# A nanobody against a YgiT-type zinc finger protein

The starting design is a nanobody modelled against a YgiT-type zinc finger domain-containing protein from Desulfonatronovibrionaceae.

Target: MKCHVCGGRMDSIRSDLPFKLDQHKIIVVKDMPVEQCQSCYEFLIQDPVMEYLDCLLDSVDSGIELEVRRFAA

Starting binder: QVQLQESGGGLVQAGGSLRLSCAKSGRARLLIAMGWFRQAPGKEREFVAAIQEYGGSPNYADSVKGRFTILRDKGMNTAYLQMNSLEPEDTAVYYCAAQGLEPGSTGFQYFWGQGTQVTVSS

The two are predicted to dock like this:
Amino acid sequence: MKCHVCGGRMDSIRSDLPFKLDQHKIIVVKDMPVEQCQSCYEFLIQDPVMEYLDCLLDSVDSGIELEVRRFAA
Amino acid sequence: QVQLQESGGGLVQAGGSLRLSCAKSGRARLLIAMGWFRQAPGKEREFVAAIQEYGGSPNYADSVKGRFTILRDKGMNTAYLQMNSLEPEDTAVYYCAAQGLEPGSTGFQYFWGQGTQVTVSS
């Protein structure tokens, strides 16, 4: 699969990603399945994964400033 | 929204050096990478260099390896492209790019600057 931005190779990987929700809250989602370009590092995330992420990020706990969640396969 | 503004372009003699800067503004939920592309007159836009926000070595196009260095200063929300040993073939409009997720976005996007002209004279 080719990157539509730079024409480089896209590889399927699992990545741990830190999402910044506001100035004081970070959620790290471990083992997210993504496609990444090995040249320009573009991420491509499939719709079901993005939907899961949207639901997770809308789930706010104001009492926690750092949270770690593993992606549910 | 994420906005990118390039600076540092100009006219330089072959063998010379320039340092391009790219200032990022706006909020992102996640920034994956920043990079540089260029487009010479009559040619397709081509990849120059990129650097991941979370680890990893920078990556370069073969045509610029050893001459160009990409640097990232997260404290200043800035990426740089140090260009040494410039040749006339490096003449192009240089575009800063960033890849990430904005609040409220439905997916990851590539954000582009307006471009800055680099002209290398022989």
């Amino acid at each position: 699969m080719k990157c539509h931005v730079c024409g480089g190779r896209m590889d399927s990987i699992r990545s741990d990603l830190p999402f910044k929700l506001d100035q004081h809250k970070i959620i790290v989602v471990k083992d997210m399945p993504v496609e990444q370009c090995q040249s320009c590092y573009e991420f491509l995330i499939q719709d079901p994964v993005m939907e899961y992420l949207d639901c997770l990020l809308d789930s706010v706990d104001s009492g926690i400033e750092l949270e770690v969640r593993r992606f549910a396969a | 929204q994420v906005q990118l503004q390039e600076s540092g372009g100009g006219l330089v003699q072959a063998g010379g050096s320039l340092r391009l800067s790219c200032a990022k503004s706006g909020r992102a939920r996640l920034l994956i990478a920043m990079g540089w592309f260029r487009q010479a007159p009559g040619k397709e836009r081509e990849f120059v260099a990129a650097i991941q926000e979370y680890g990893g070595s920078p990556n370069y196009a073969d045509s610029v390896k050893g001459r160009f260095t990409i640097l990232r200063d997260k404290g200043m929300n800035t990426a740089y492209l140090q260009m040494n040993s410039l040749e006339p073939e490096d003449t192009a409009v240089y575009y800063c790019a960033a890849q990430g997720l904005e609040p409220g976005s439905t997916g990851f996007q590539y954000f582009w600057g307006q471009g800055t002209q680099v002209t290398v004279s022989s």

The binder's CDR1 lies along target residues Leu17 to Leu21, CDR2 gathers around target Tyr41, and CDR3 reaches target Phe19, Phe43 and Met50. Framework aromatics cover the target's Val5 and Cys40 loops. Numbering is sequential along each chain, not by an antibody scheme.

Every structure and effect on binding described here is computed, not measured. Each design is compared with the parent sequence, the best up to that point.

## P103Y and F108S

In CDR3, Pro103 has no steady contact, while Phe108 rests on target Phe43 and Ile45. Once both mutations are adopted, the binder is predicted to bind more tightly, and this design becomes the parent.

Tyr103 lies against target Lys20 and Leu21, hydrogen-bonding to the Lys20 backbone. Ser108 gives up Ile45 but bonds to the Phe43 backbone, and binder Arg29 gains a salt bridge to target Asp54. The tyrosine's added reach may help, though neither mutation is isolated.

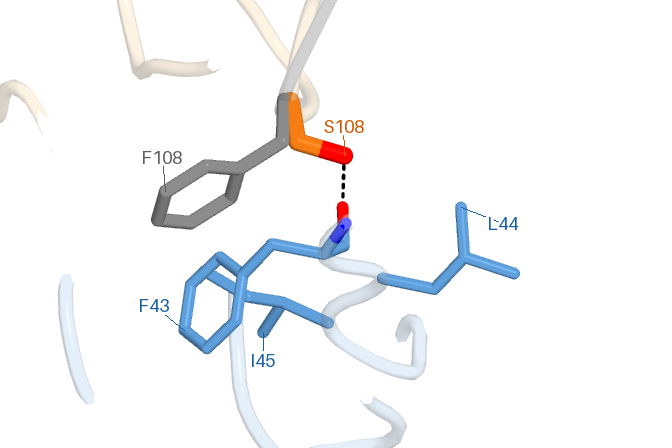
F108S beside target Phe43, Leu44 and Ile45, with the old side chain gray, the new one orange and target residues blue. In every panel, a dashed line is a polar contact in that particular model; the text counts only contacts that most of the models share.

## R29F and T106S

Arg29 of CDR1 meets target Phe19, Lys20, Asp54 and Leu57; Thr106 of CDR3 grazes target Met50. If the binder takes on both mutations, its engagement will likely be severely impaired, so the parent stays.

No reliable pose emerges. Replacing a flexible cation with a rigid ring is the likelier cause, given how little Thr106 touches.

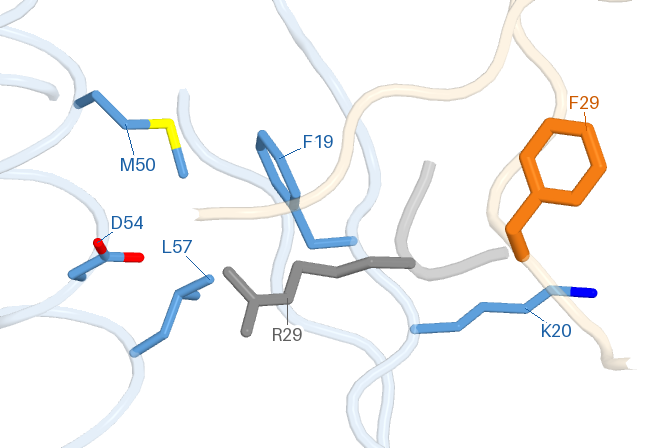
R29F laid onto the parent's pose, near target Phe19, Lys20, Asp54 and Leu57.

## L30M, A33D and L101V

Binder Leu30 sits on target Leu17, Pro18, Phe19 and Phe43, Ala33 on target Tyr41, and Leu101 on target Phe19 and Met50. With these mutations, predicted affinity falls sharply, and they are dropped.

The complex cannot be modelled with confidence. Burying an aspartate or reshaping either leucine could each spoil the hydrophobic fit.

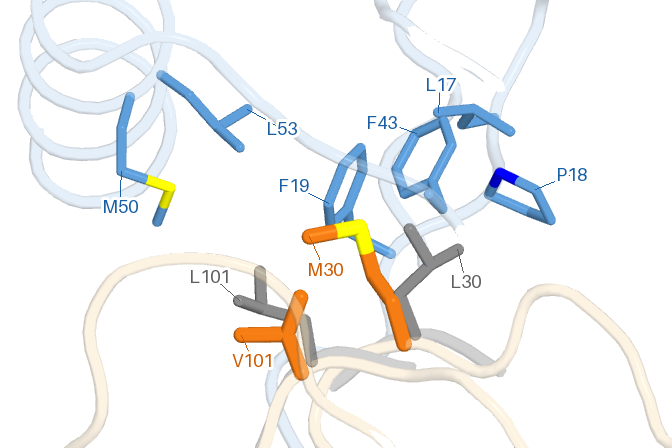
L30M and L101V laid onto the parent's pose, near target Leu17, Pro18, Phe19 and Met50.

## Y54I, Q99N and S108F

Binder Tyr54 touches target Pro18. Gln99 contacts target Glu42 and Phe43 and, like Ser108, hydrogen-bonds to the Phe43 backbone. The computed verdict is a gain, and all three mutations carry forward.

Ile54 retains Pro18, and the shorter Asn99 keeps the backbone bond. The restored Phe108 again covers Phe43 and Ile45, while binder Tyr110 bonds to the target Cys40 backbone and Arg29 loses its salt bridge. Renewed hydrophobic cover may contribute, but the credit cannot be divided.

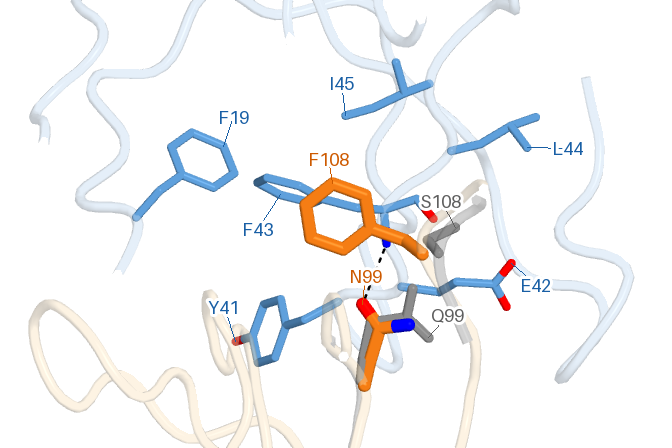
Q99N and S108F near target Glu42, Phe43 and Ile45.

## N99E

Binder Asn99 lies against target Glu42 and bonds to the Phe43 backbone. The N99E variant is expected to bind far more loosely and is set aside.

It has no dependable pose. Glutamine, of similar size, was accommodated here, so charge is the probable fault: glutamate faces another acid and lacks the amide's hydrogen-bond donor.

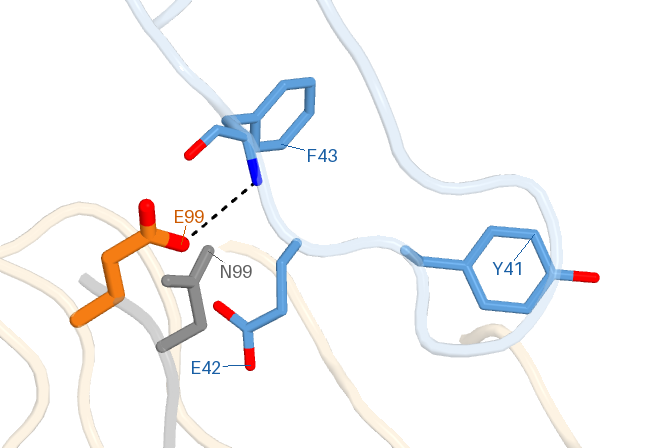
N99E near target Tyr41, Glu42 and Phe43.

## R27S and Y110W

Binder Arg27 only skims target Asp22 and Gln23. Tyr110 spans target Val5, Cys40 and Glu42, bonding to the Cys40 backbone. With both mutations, engagement will likely be enhanced, and this design becomes the parent.

Ser27 makes no lasting contact. Trp110 covers the same residues as the tyrosine but bonds to Glu42, and binder Arg29 and Asn59 add bonds to the backbones of target Lys20 and Gln38, respectively. The broader indole may suit this patch, although R27S could also contribute.

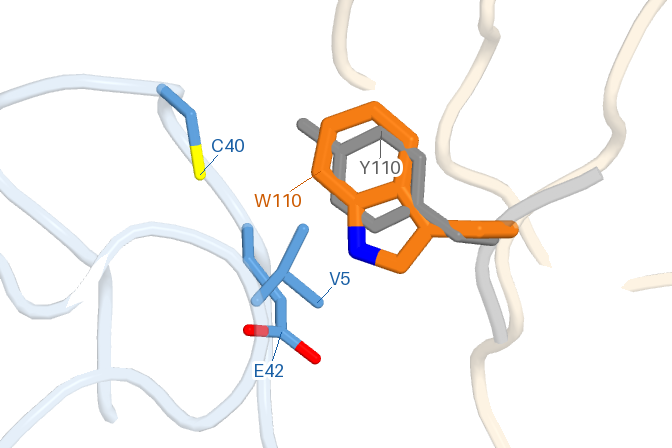
Y110W against target Val5, Cys40 and Glu42.

## F108Y

Binder Phe108 covers target Phe43 and Ile45. With F108Y, modelled affinity drops steeply, so phenylalanine stays.

Tyr108 trades Ile45 for Leu44. Binder Arg29 regains its salt bridge but loses a bond to the target Lys20 backbone, and Pro58 loses one to target Tyr41. Since the small, polar serine was tolerated, the trouble may be fitting a hydroxyl at the tip of a full-sized ring.

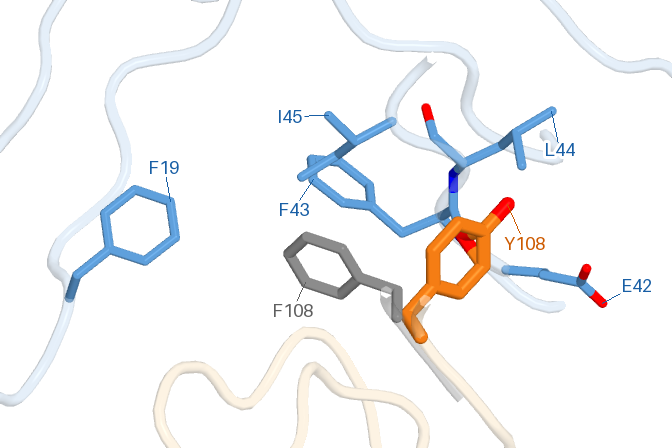
F108Y near target Phe43, Leu44 and Ile45.

## L30F and W110F

Binder Leu30 rests on target Leu17, Pro18 and Phe19; Trp110 covers target Val5, Cys40 and Glu42. The predicted verdict on this pair is a large loss, and the parent stands.

No convincing pose is found. Phe30 may crowd the strand, while Phe110 lacks the hydrogen-bond donor that tyrosine and tryptophan both offer.

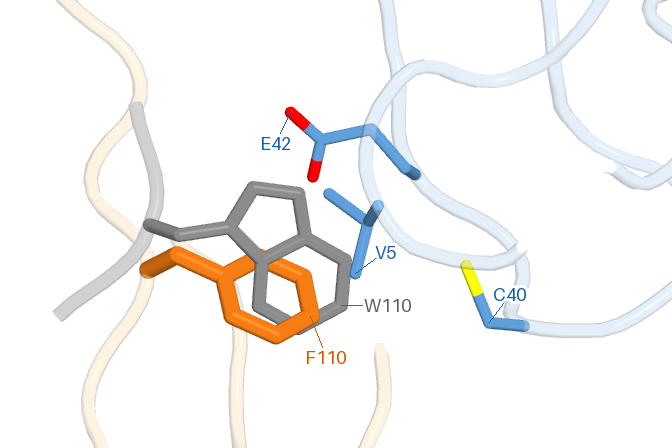
W110F near target Val5, Cys40 and Glu42.

## R29T and I51V

Binder Arg29 hydrogen-bonds to the target Lys20 backbone and reaches Leu57; Ile51 of CDR2 brushes target Tyr41. With these mutations, the binder is predicted to bind more loosely, and neither is kept.

Thr29 touches Pro18 and Lys20 without those bonds, while Val51 remains peripheral. CDR3 gains contacts, including a backbone bond to Lys20, but binder Leu30 slips off target Leu17 and Phe19. The short, branched threonine probably unsettles CDR1.

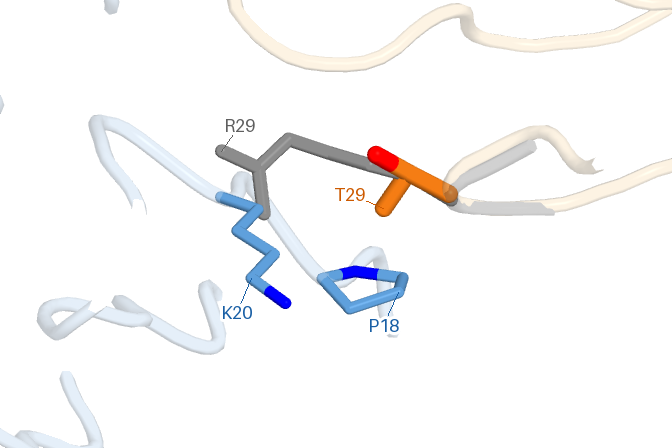
R29T near target Pro18 and Lys20, with the old binder laid onto the new pose.

## R29K

Arg29, with its Lys20 bonds and Leu57 contact, now changes alone. If the binder takes on R29K, its engagement will likely be preserved; with no clear gain, arginine stays.

Lys29 keeps only the backbone-to-backbone bond, and binder Tyr103 picks up a bond to the Lys20 backbone. Either long, flexible cation appears to serve.

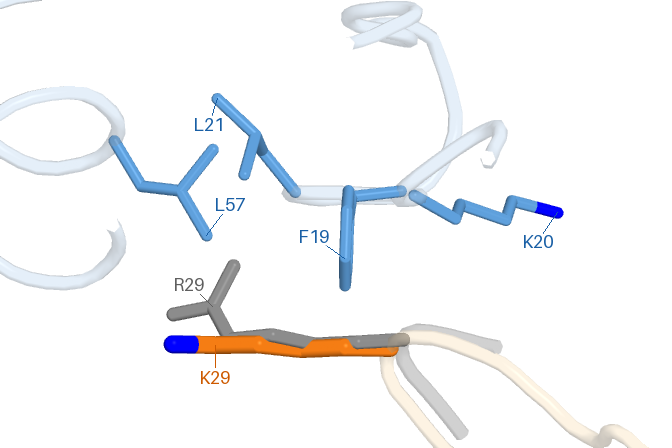
R29K near target Phe19, Lys20, Leu21 and Leu57.

## N59T, F108Y and W110F

Binder Asn59 bonds to the backbone of target Gln38 and Ser39 and touches Tyr41. Phe108 covers target Phe43 and Ile45, and Trp110 bonds to target Glu42. With all three mutated, expected affinity falls greatly, and the design is discarded.

Its pose is unresolved. F108Y was damaging alone, so little can be concluded about the other two.

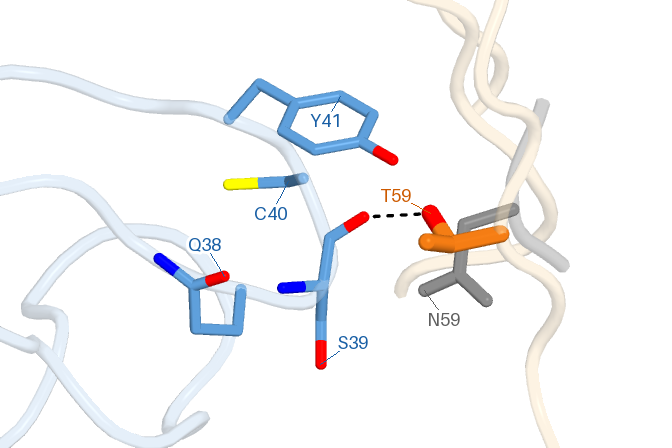
N59T near target Gln38, Ser39 and Tyr41.

## L101R and W110Y

Binder Leu101 contacts target Phe19 and Met50, and Trp110 lies over target Val5, Cys40 and Glu42. The computed verdict is a heavy loss, leaving the parent unchanged.

The model settles on no trustworthy pose. Tyr110 served in earlier designs, so suspicion falls on Arg101, which brings charge to a hydrophobic site.

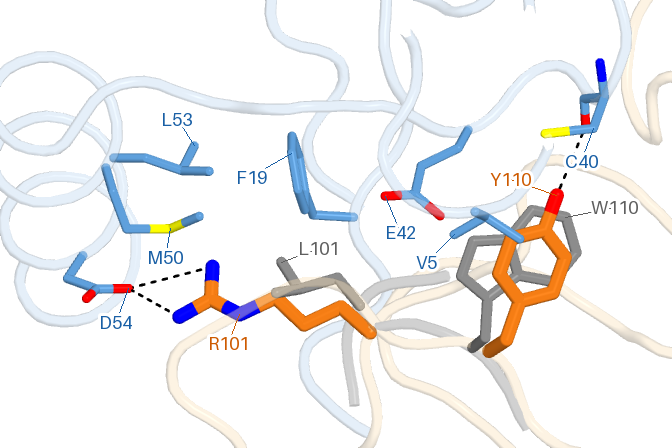
L101R and W110Y near target Phe19, Met50, Val5 and Glu42.

## S105G and T106G

Both CDR3 residues graze target Met50, and Ser105 also skims target Asp54. With two glycines instead, the binder is predicted to bind about as before, and the parent is retained.

Gly105 has no steady contact and Gly106 stays marginal, suggesting that the original side chains contribute little.

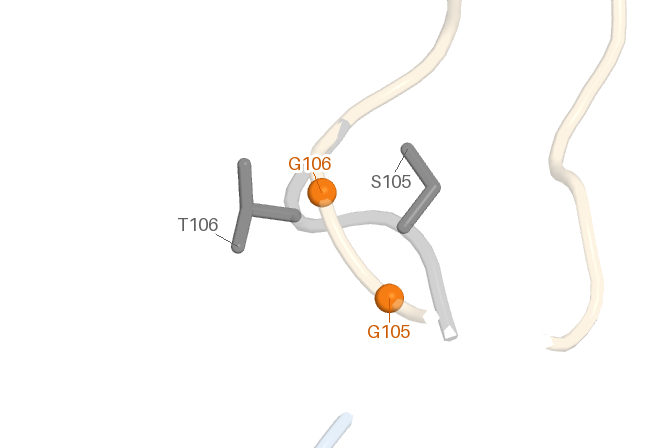
S105G and T106G, with no target residue close enough to be drawn.

## I54M, Y103F and T106S

Binder Ile54 touches target Pro18, Tyr103 lies on target Lys20 and Leu21, and Thr106 borders target Met50. Engagement will likely be about the same with these mutations, which are not carried forward.

Met54 keeps Pro18, Phe103 keeps Lys20, and Ser106 remains peripheral. Binder Gln52 gains a bond to target Gln36 as Pro58 loses its bond to target Tyr41. These positions seem tolerant of conservative changes.

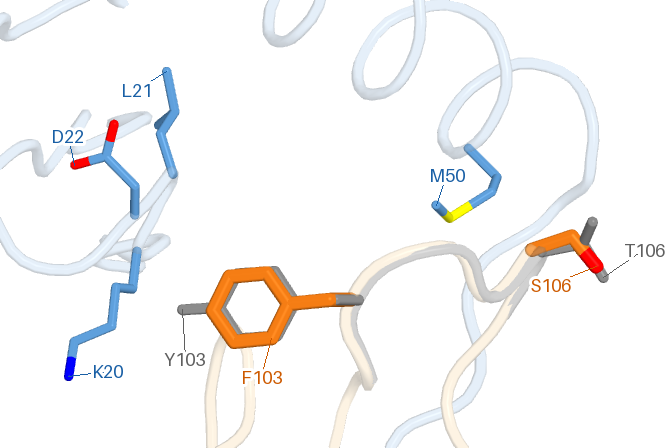
Y103F and T106S near target Lys20, Leu21 and Met50.

## G100A

Gly100 of CDR3 makes no steady contact with the target. With G100A, predicted affinity rises, and the variant becomes the parent.

Ala100 makes none either, so contacts do not explain the gain. Alanine may restrain the loop between Asn99 and Leu101, which both engage the target.

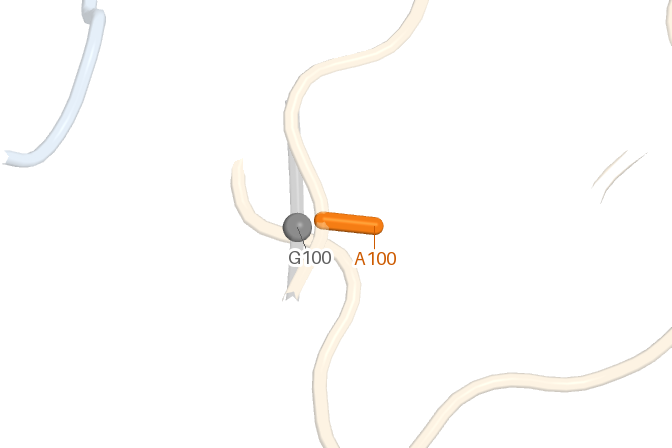
G100A, with no target residue close enough to be drawn.

## A28L and L30E

Binder Ala28 brushes target Lys20, and Leu30 sits on target Leu17, Pro18 and Phe19. The predicted verdict is a large loss, and the parent stays.

Leu28 remains marginal, while Glu30 keeps Pro18 and Phe19 but loses Leu17. A carboxylate on this nonpolar surface is the likely cost.

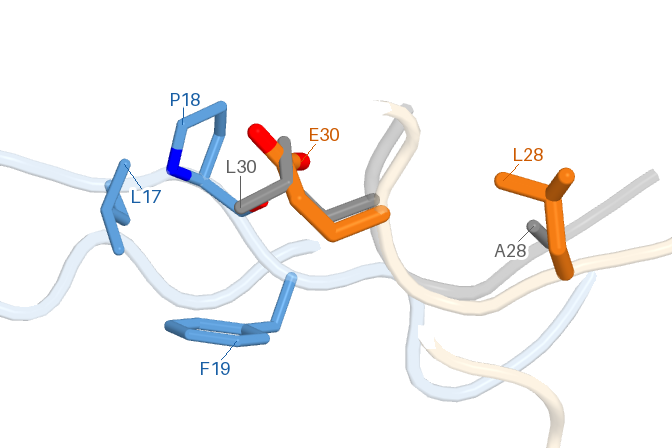
A28L and L30E near target Leu17, Pro18 and Phe19.

## The final design

The best design carries R27S, Y54I, Q99N, G100A, P103Y and Y110W. Its modelled interface is confident, and it is predicted to bind far better than the start.

Final binder: QVQLQESGGGLVQAGGSLRLSCAKSGSARLLIAMGWFRQAPGKEREFVAAIQEIGGSPNYADSVKGRFTILRDKGMNTAYLQMNSLEPEDTAVYYCAANALEYGSTGFQWFWGQGTQVTVSS

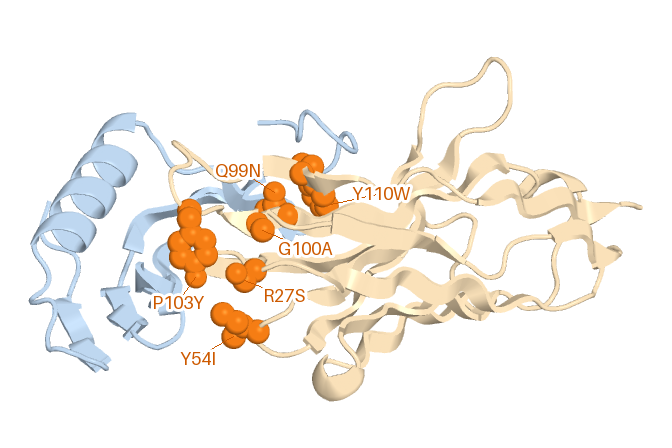
The final complex, with the target pale blue, the binder pale orange and side chains that differ from the start as orange spheres.

## What this target wants

The predictions favor hydrophobic cover on the target's strands: binder Leu30 on Leu17, Pro18 and Phe19, Leu101 on Phe19 and Met50, and Phe108 on Phe43 and Ile45. Binder position 110 appears to suit an aromatic hydrogen-bond donor, with tryptophan in the best design.

Hydrogen bonds to the target backbone complete the fit, from a long cation at binder position 29, Asn59 and a neutral amide at 99. A ring at 103 extends the interface, and alanine is favored over glycine at 100, while 54, 105 and 106 allow some latitude.

The predictions argue most clearly against glutamate at 99 and tyrosine at 108. Combined mutations also suggest avoiding charge at 30 or 101 and short or aromatic side chains at 29.